Nanobody variants against a helix-turn-helix protein

The target was a helix-turn-helix protein with this sequence: MDYDKPLTKKQCELFAFMLKQKRIVNKVTLKELGSKLGYSIATISNWENLKSAPDLYNVEDVATYFNLPLNVFIGEG

The starting nanobody, numbered sequentially along its chain, was: EVQLLESGGGEVQPGGSLRLSCAASGFSISNYWMSWYRQAPGKQREWVSTIQTGGTILYAESVKGRFTISRDNAKNTLYLQMSSLRAEDTAVYYCAAILDPSGDDSYDSEGDEIYWGQGTLVTVKP

Predicted complex (target, then binder):
């Protein structure tokens, strides 16, 4: 994956969905996730609501927090 | 008052098919992300598939091409058609409803809501 390439619309949509559902299912608040990863509540909320696009480093941080591979959050292609 | 009632689980041979149903009451499934999850013995519950309120359908990579999610809003029922079943698909399958997070900018970390069904067991024989 090219870290300098912007995520596609489909990747951003999948990431937003996966982030929201993983957070809710694991009962993780936006505050808790932000505190652990160094992001504001607003930053994470904007990703979930498709108001901003994450970069690949952001996706890696989230995937690592949930102990899941990157492709769970943005797919293989 | 909110209920999700799964059915359709059972035993099946490898390569077989099953259709799961989830009858919802107390709310309209059209306003929710409707999802299937599964939990195999000794493992954490894992996401399988979702149909979003606008009709967008998402699958976990492990089930793409083999499972089909659908819904009937008039019957308030969610479905999962499973085919080409494998031993690793053995699990209790749960229906879940998450209030659609799209829309306005409101943050509600304390009120994030998910409703779960009771689960239906799918066993794929060795």
């Amino acid at each position: 994956m090219d870290y300098d390439k912007p995520l596609t619309k489909k990747q951003c949509e999948l990431f937003a969905f996966m982030l929201k559902q993983k957070r809710i299912v694991n009962k993780v608040t936006l505050k808790e996730l932000g505190s652990k990863l160094g992001y504001s509540i607003a930053t994470i909320s904007n990703w979930e609501n498709l108001k901003s696009a994450p970069d690949l480093y952001n996706v890696e941080d989230v995937a690592t927090y949930f102990n899941l591979p990157l492709n769970v959050f943005i797919g293989e292609g | 008052e909110v209920q999700l009632l799964e059915s359709g689980g059972g035993e099946v041979q490898p390569g077989g098919s099953l259709r799961l149903s989830c009858a919802a009451s107390g709310f309209s499934i059209s306003n929710y992300w409707m999802s299937w999850y599964r939990q195999a013995p000794g493992k954490q519950r894992e996401w399988v598939s979702t149909i979003q309120t606008g009709g967008t359908i998402l699958y976990a990579e492990s089930v793409k091409g083999r499972f089909t999610i659908s819904r009937d809003n008039a019957k308030n029922t969610l479905y999962l058609q499973m085919s080409s079943l494998r031993a690793e698909d053995t699990a209790v399958y749960y229906c879940a409803a998450i209030l659609d997070p799209s829309g306005d900018d409101s943050y509600d970390s304390e009120g994030d809501e998910i409703y779960w069904g009771q689960g239906t067991l799918v066993t794929v024989k060795p």

All structures and binding outcomes here were predicted by computation, not measured.

Under the first mutation, Thr56 to Ser in CDR2, predicted affinity held steady. Neither side chain kept a stable contact with the target, and the starting design remained the baseline.

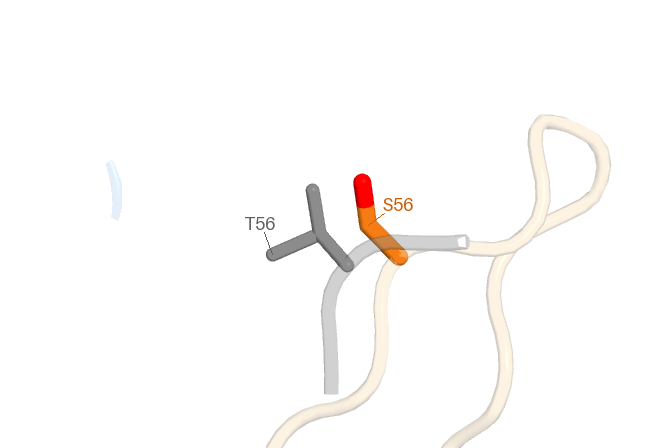
Thr56 to Ser, with the old side chain gray and the new one orange; target residues, blue in other close-ups, are too distant to appear. Throughout, dashed lines are the polar contacts of just the one model drawn; the description keeps to bonds found in a majority of the models.

Following Thr50 to Ile in CDR2 and Asp112 to Ser in CDR3, predicted binding was reduced. Thr50 had rested on target Phe17, while Asp112 had formed salt bridges with target Lys20 and Arg23 and touched Ile24. The variant could not be placed reliably. Losing the charge was a plausible cause, though neither mutation was tested alone.

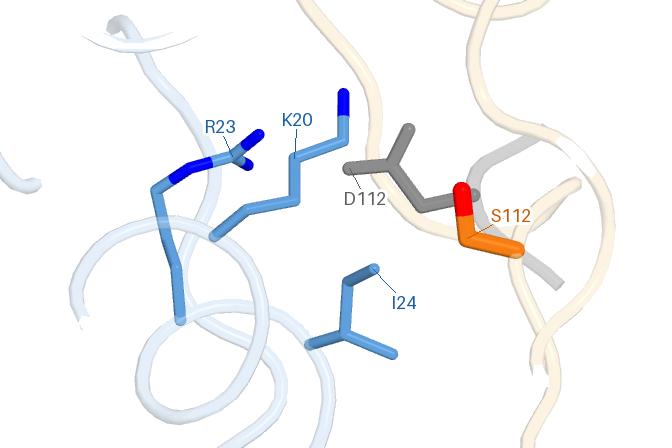
Asp112 to Ser, with target Lys20, Arg23 and Ile24.

Grafting Gln52 to Phe onto the baseline left its modelled grip unchanged. This CDR2 glutamine had only grazed target Phe17, whereas the new ring packed against it. The pose shifted, bringing binder Thr56 onto target Glu13 and binder Leu58 onto target Leu14, but parting binder Trp116 from target Val25. Gains and losses may have cancelled, and Gln52 stayed.

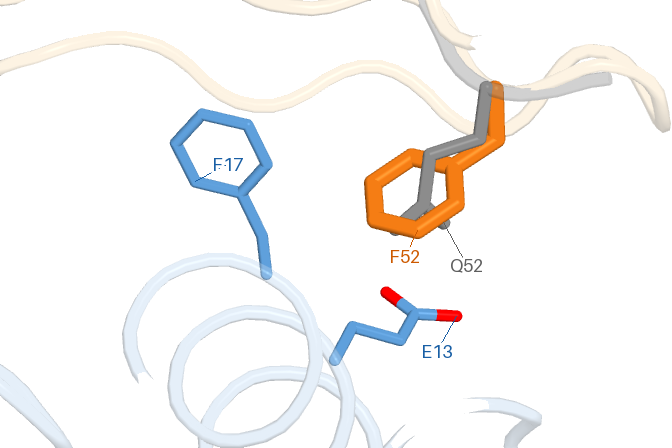
Gln52 to Phe near target Glu13 and Phe17, with the old binder laid onto the new pose.

Under Ile98 to Val and Pro101 to Leu, both in CDR3, predicted affinity went down. Ile98 had lain against target Gln21, and Pro101 against target Lys20. No dependable pose emerged to show whether shortening one side chain or enlarging the other did the harm.

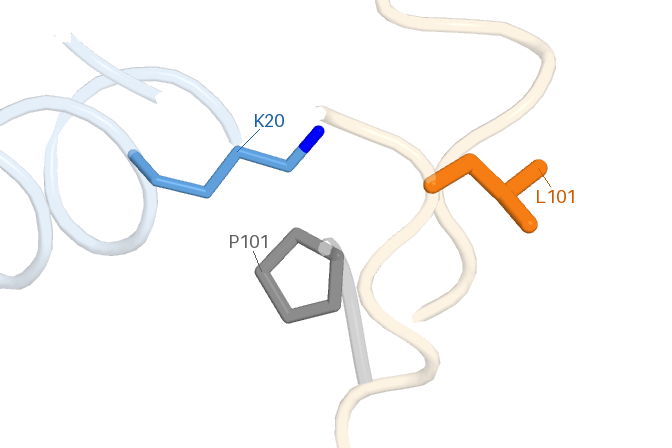
Pro101 to Leu beside target Lys20, with the variant laid onto the earlier pose.

Following Leu58 to Ser in CDR2, computed binding weakened. The leucine had packed against target Phe17, and the variant's placement was uncertain. A small polar serine probably could not cover that aromatic ring as leucine had.

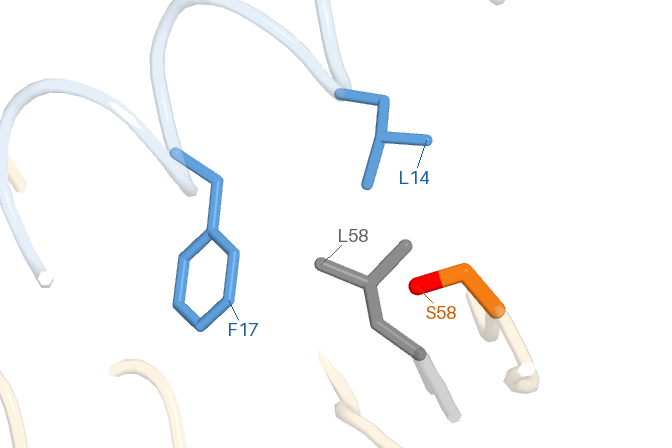
Leu58 to Ser, with target Leu14 and Phe17.

Introducing Ile98 to Tyr loosened the baseline's predicted grip. Isoleucine had fitted against target Gln21, but tyrosine yielded no trustworthy pose. Its ring may have been too bulky for that space along the target helix.

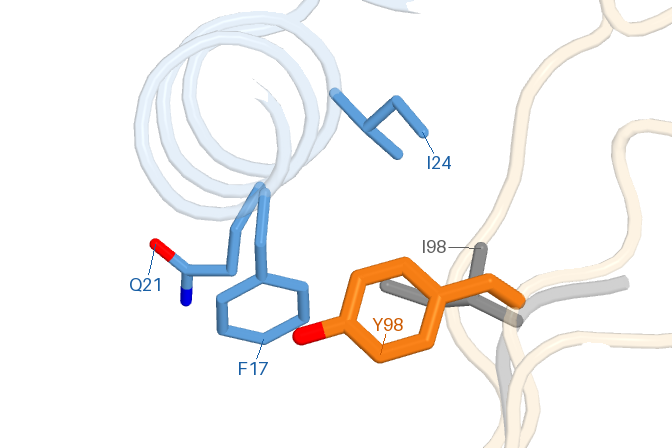
Ile98 to Tyr, with target Phe17, Gln21 and Ile24.

Under Ile114 to Phe in CDR3, expected affinity fell. Ile114 had made a hydrophobic contact with target Ile24, and the variant could not be positioned with confidence. Since phenylalanine is also hydrophobic, size or shape was the likelier problem.

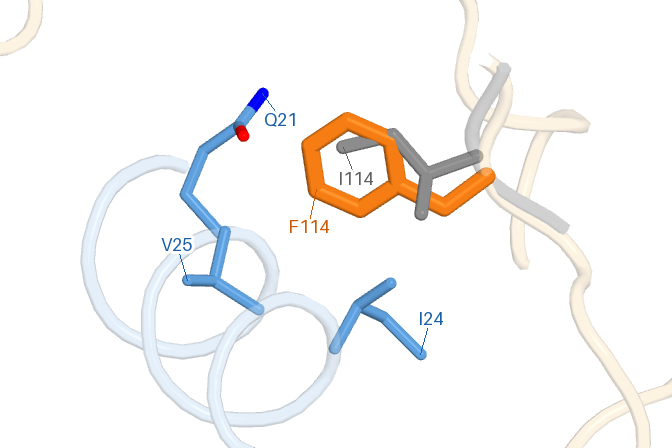
Ile114 to Phe, with target Gln21, Ile24 and Val25.

Following Trp33 to Leu in CDR1 and Tyr107 to Ser in CDR3, predicted binding was reduced. Trp33 had covered target Phe17 and Lys20, and Tyr107 had leaned on target Ile41. Removing both aromatics left the pose unresolved and presumably cost packing surface, though their shares could not be separated. The starting design was still the baseline.

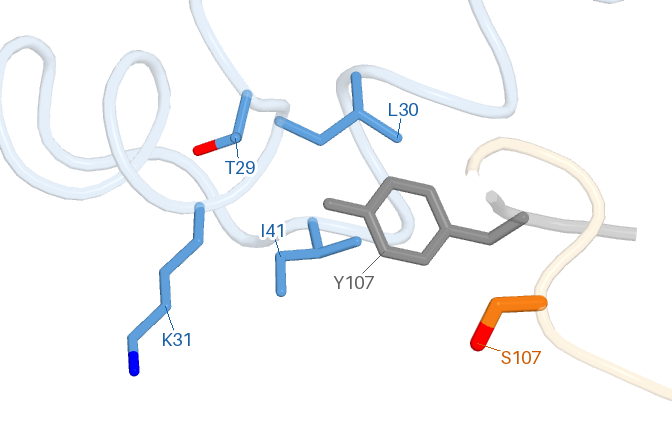
Tyr107 to Ser near target Thr29, Leu30, Lys31 and Ile41, with the variant laid onto the earlier pose.

Grafting Pro101 to Thr onto the baseline greatly improved its predicted grip. Proline had simply packed against target Lys20, whereas threonine made a hydrogen bond to it. A small polar partner seemed to suit the lysine, offering a hydroxyl that both proline and the earlier leucine lacked. This variant became the baseline.

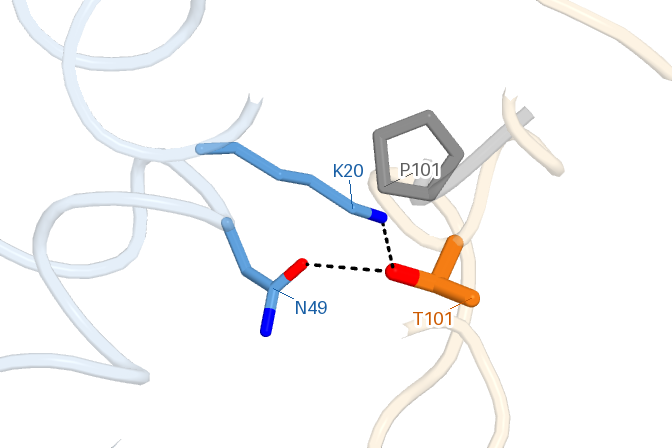
Pro101 to Thr, with target Lys20 and Asn49.

Under Asp104 to Glu and Asp112 to Leu in CDR3, computed affinity went down. Neither acid at position 104 held a lasting contact. Leu112 kept the packing with target Ile24 and added Lys27, Val28 and Thr29, but gave up the salt bridge to target Arg23, while binder Ile98 left target Gln21. Together with the earlier serine round, this suggested that charge at 112 mattered more than extra packing.

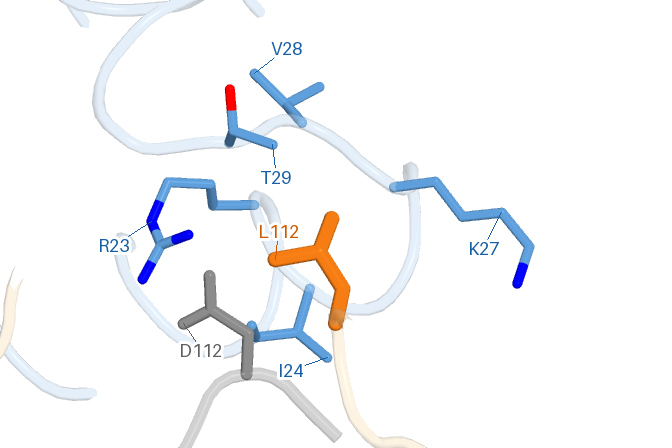
Asp112 to Leu, with target Arg23, Ile24, Lys27, Val28 and Thr29.

Following Leu99 to Phe and Ser106 to Gln in CDR3, modelled binding declined. Leu99 had brushed target Lys20, but Phe99 had no consistent partner. Gln106 reached target Ala42, which serine had not. Binder Asp100 gained a salt bridge to target Lys20, while Thr101 lost its hydrogen bond to that lysine and Ile98 its contact with target Gln21. This was apparently a poor trade, and the baseline stood.

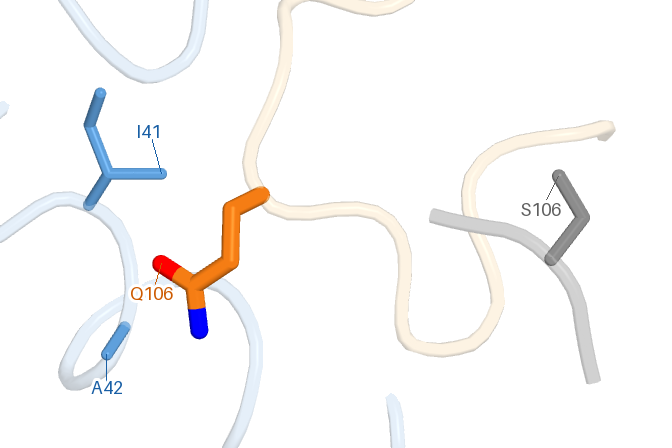
Ser106 to Gln near target Ile41 and Ala42, with the old binder laid onto the new pose.

Adding Leu99 to Trp and Ser102 to Arg in CDR3 loosened the baseline's predicted grip. Both old residues had made only glancing contact. Trp99 formed a backbone hydrogen bond to target Lys20, and Arg102 packed against target Asn49 and Leu50. These gains did not explain the decline, and neither mutation was kept.

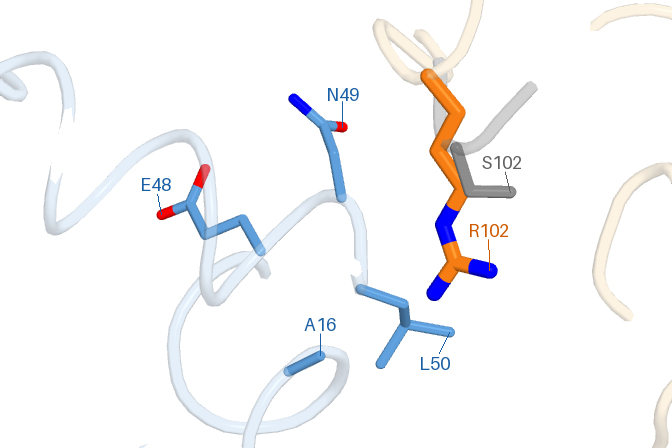
Ser102 to Arg, with target Ala16, Glu48, Asn49 and Leu50.

Under Gln52 to Leu in CDR2 and Ser109 to Asp in CDR3, predicted affinity rose sharply. Position 52 went from skimming target Phe17 to packing against Glu13. Ser109 had scarcely reached target Leu30, whereas Asp109 formed a salt bridge with target Arg23, packed against Thr29 and Leu30, and hydrogen-bonded to the Leu30 backbone. Binder Trp33, Trp47 and Thr56 picked up target Ala16, Leu14 and Lys10, respectively, while binder Tyr37 left target Val25. A carboxylate able to serve both an arginine and a backbone amide offered a likely explanation, but Leu52 may also have contributed. Both mutations joined the baseline.

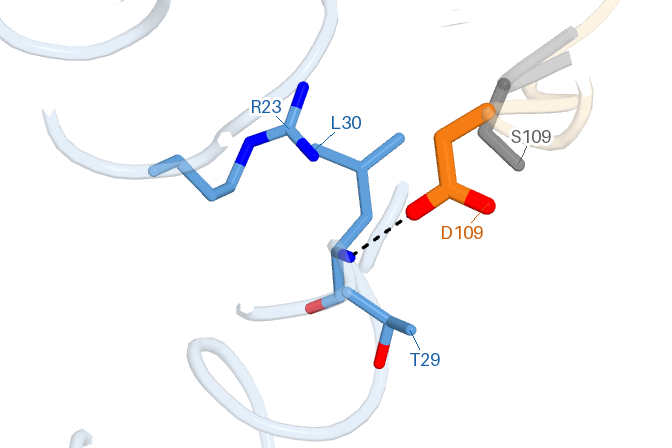
Ser109 to Asp, with target Arg23, Thr29 and Leu30.

Following Ser102 to Ile and Ile114 to Pro, predicted binding was greatly reduced. Ile102 still touched target Asn49 and added Leu50, but the backbone hydrogen bond to target Lys51 passed from binder position 102 to Gly103. Pro114 kept the contact with target Ile24. Binder Leu52 moved from target Glu13 to Phe17, and binder Trp33 and Trp47 lost target Ala16 and Leu14, respectively. Proline may have strained CDR3, though its effect was not isolated. The pair was dropped.

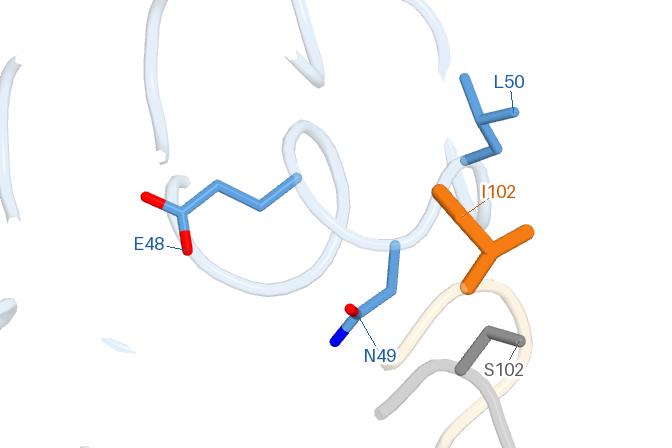
Ser102 to Ile, with target Glu48, Asn49 and Leu50.

Grafting Trp33 to Asp onto the baseline weakened its modelled grip. Tryptophan had spanned target Ala16, Phe17 and Lys20, while aspartate hardly reached Phe17. Binder Thr101 lost its hydrogen bonds to target Lys20 and Asn49, and Leu52 swapped target Glu13 for Phe17. New contacts from binder Asp100 to target Lys20, a salt bridge, and from binder Ile114 to target Val25 did not compensate. Consistent with the earlier leucine variant, position 33 seemed to need a broad aromatic surface.

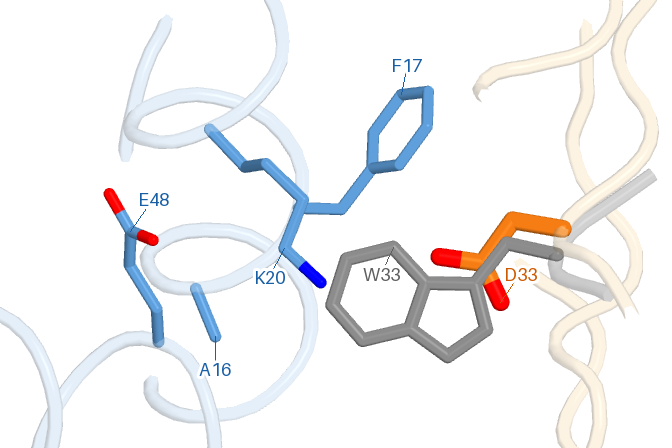
Trp33 to Asp, with target Ala16, Phe17, Lys20 and Glu48.

Under Thr56 to Ser and Asp104 to Ser, predicted affinity went up. Ser56 kept threonine's hydrogen bond to target Glu13 but shed its packing against Lys10 and Glu13. Position 104 only grazed target Lys51, before and after. Binder Leu58 exchanged target Lys10 for Glu13, and binder Leu99 and Ser102 gained backbone hydrogen bonds to target Lys20 and Asn49, respectively. Ser56 had been neutral in the starting design, where it lacked steady contacts, so the gain could have come from its new surroundings, from Ser104, or from both. Both were kept.

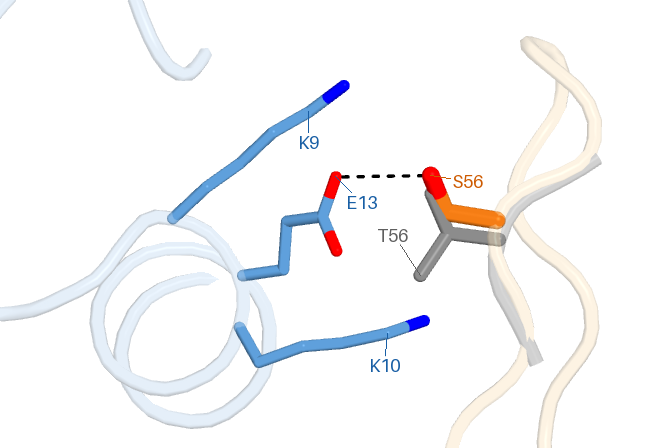
Thr56 to Ser, with target Lys9, Lys10 and Glu13.

The best design carried Gln52 to Leu, Thr56 to Ser, Pro101 to Thr, Asp104 to Ser and Ser109 to Asp. Its interface was confidently modelled, and it was predicted to bind far better than the start. Its sequence was: EVQLLESGGGEVQPGGSLRLSCAASGFSISNYWMSWYRQAPGKQREWVSTILTGGSILYAESVKGRFTISRDNAKNTLYLQMSSLRAEDTAVYYCAAILDTSGSDSYDDEGDEIYWGQGTLVTVKP

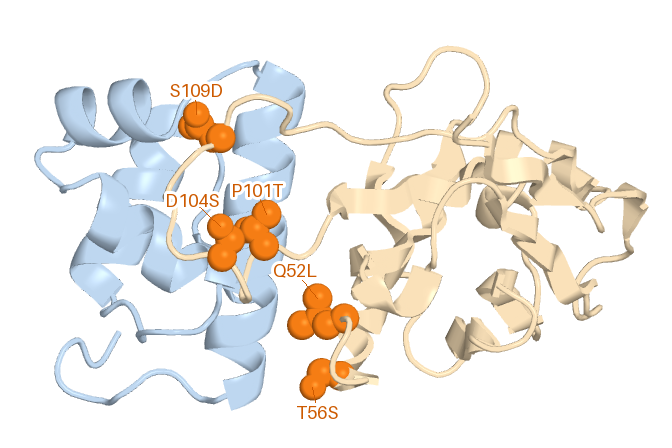
The whole final complex, with the target pale blue, the binder pale orange and side chains that differ from the start as orange spheres.

Overall, the predictions favored aromatic and aliphatic cover along the target helix bearing Phe17, Gln21 and Ile24. Binder Trp33, Thr50, Leu58 and framework Trp47 surrounded target Phe17, framework Tyr37 hydrogen-bonded to target Gln21, and binder Ile98 and Ile114 met target Ile24. Around this core they favored a small hydrogen-bonding side chain at 101 for target Lys20 and Asn49, the only gain traced to a single mutation. Paired mutations supported aspartates at 109 and 112 for target Arg23, Leu52 and Ser56 beside target Glu13, serine at 102 near target Asn49, and Tyr107 against target Ile41.

The predictions disfavored small polar replacements at 33 or 58 and aromatic rings at 98 or 114. With less certainty, because the mutations came in pairs, they also argued against removing the charge at 112, enlarging 99 or 102, or placing proline at 114. Added contacts did not reliably improve predicted binding, particularly when the bonds from Thr101 or Asp112 were lost in exchange.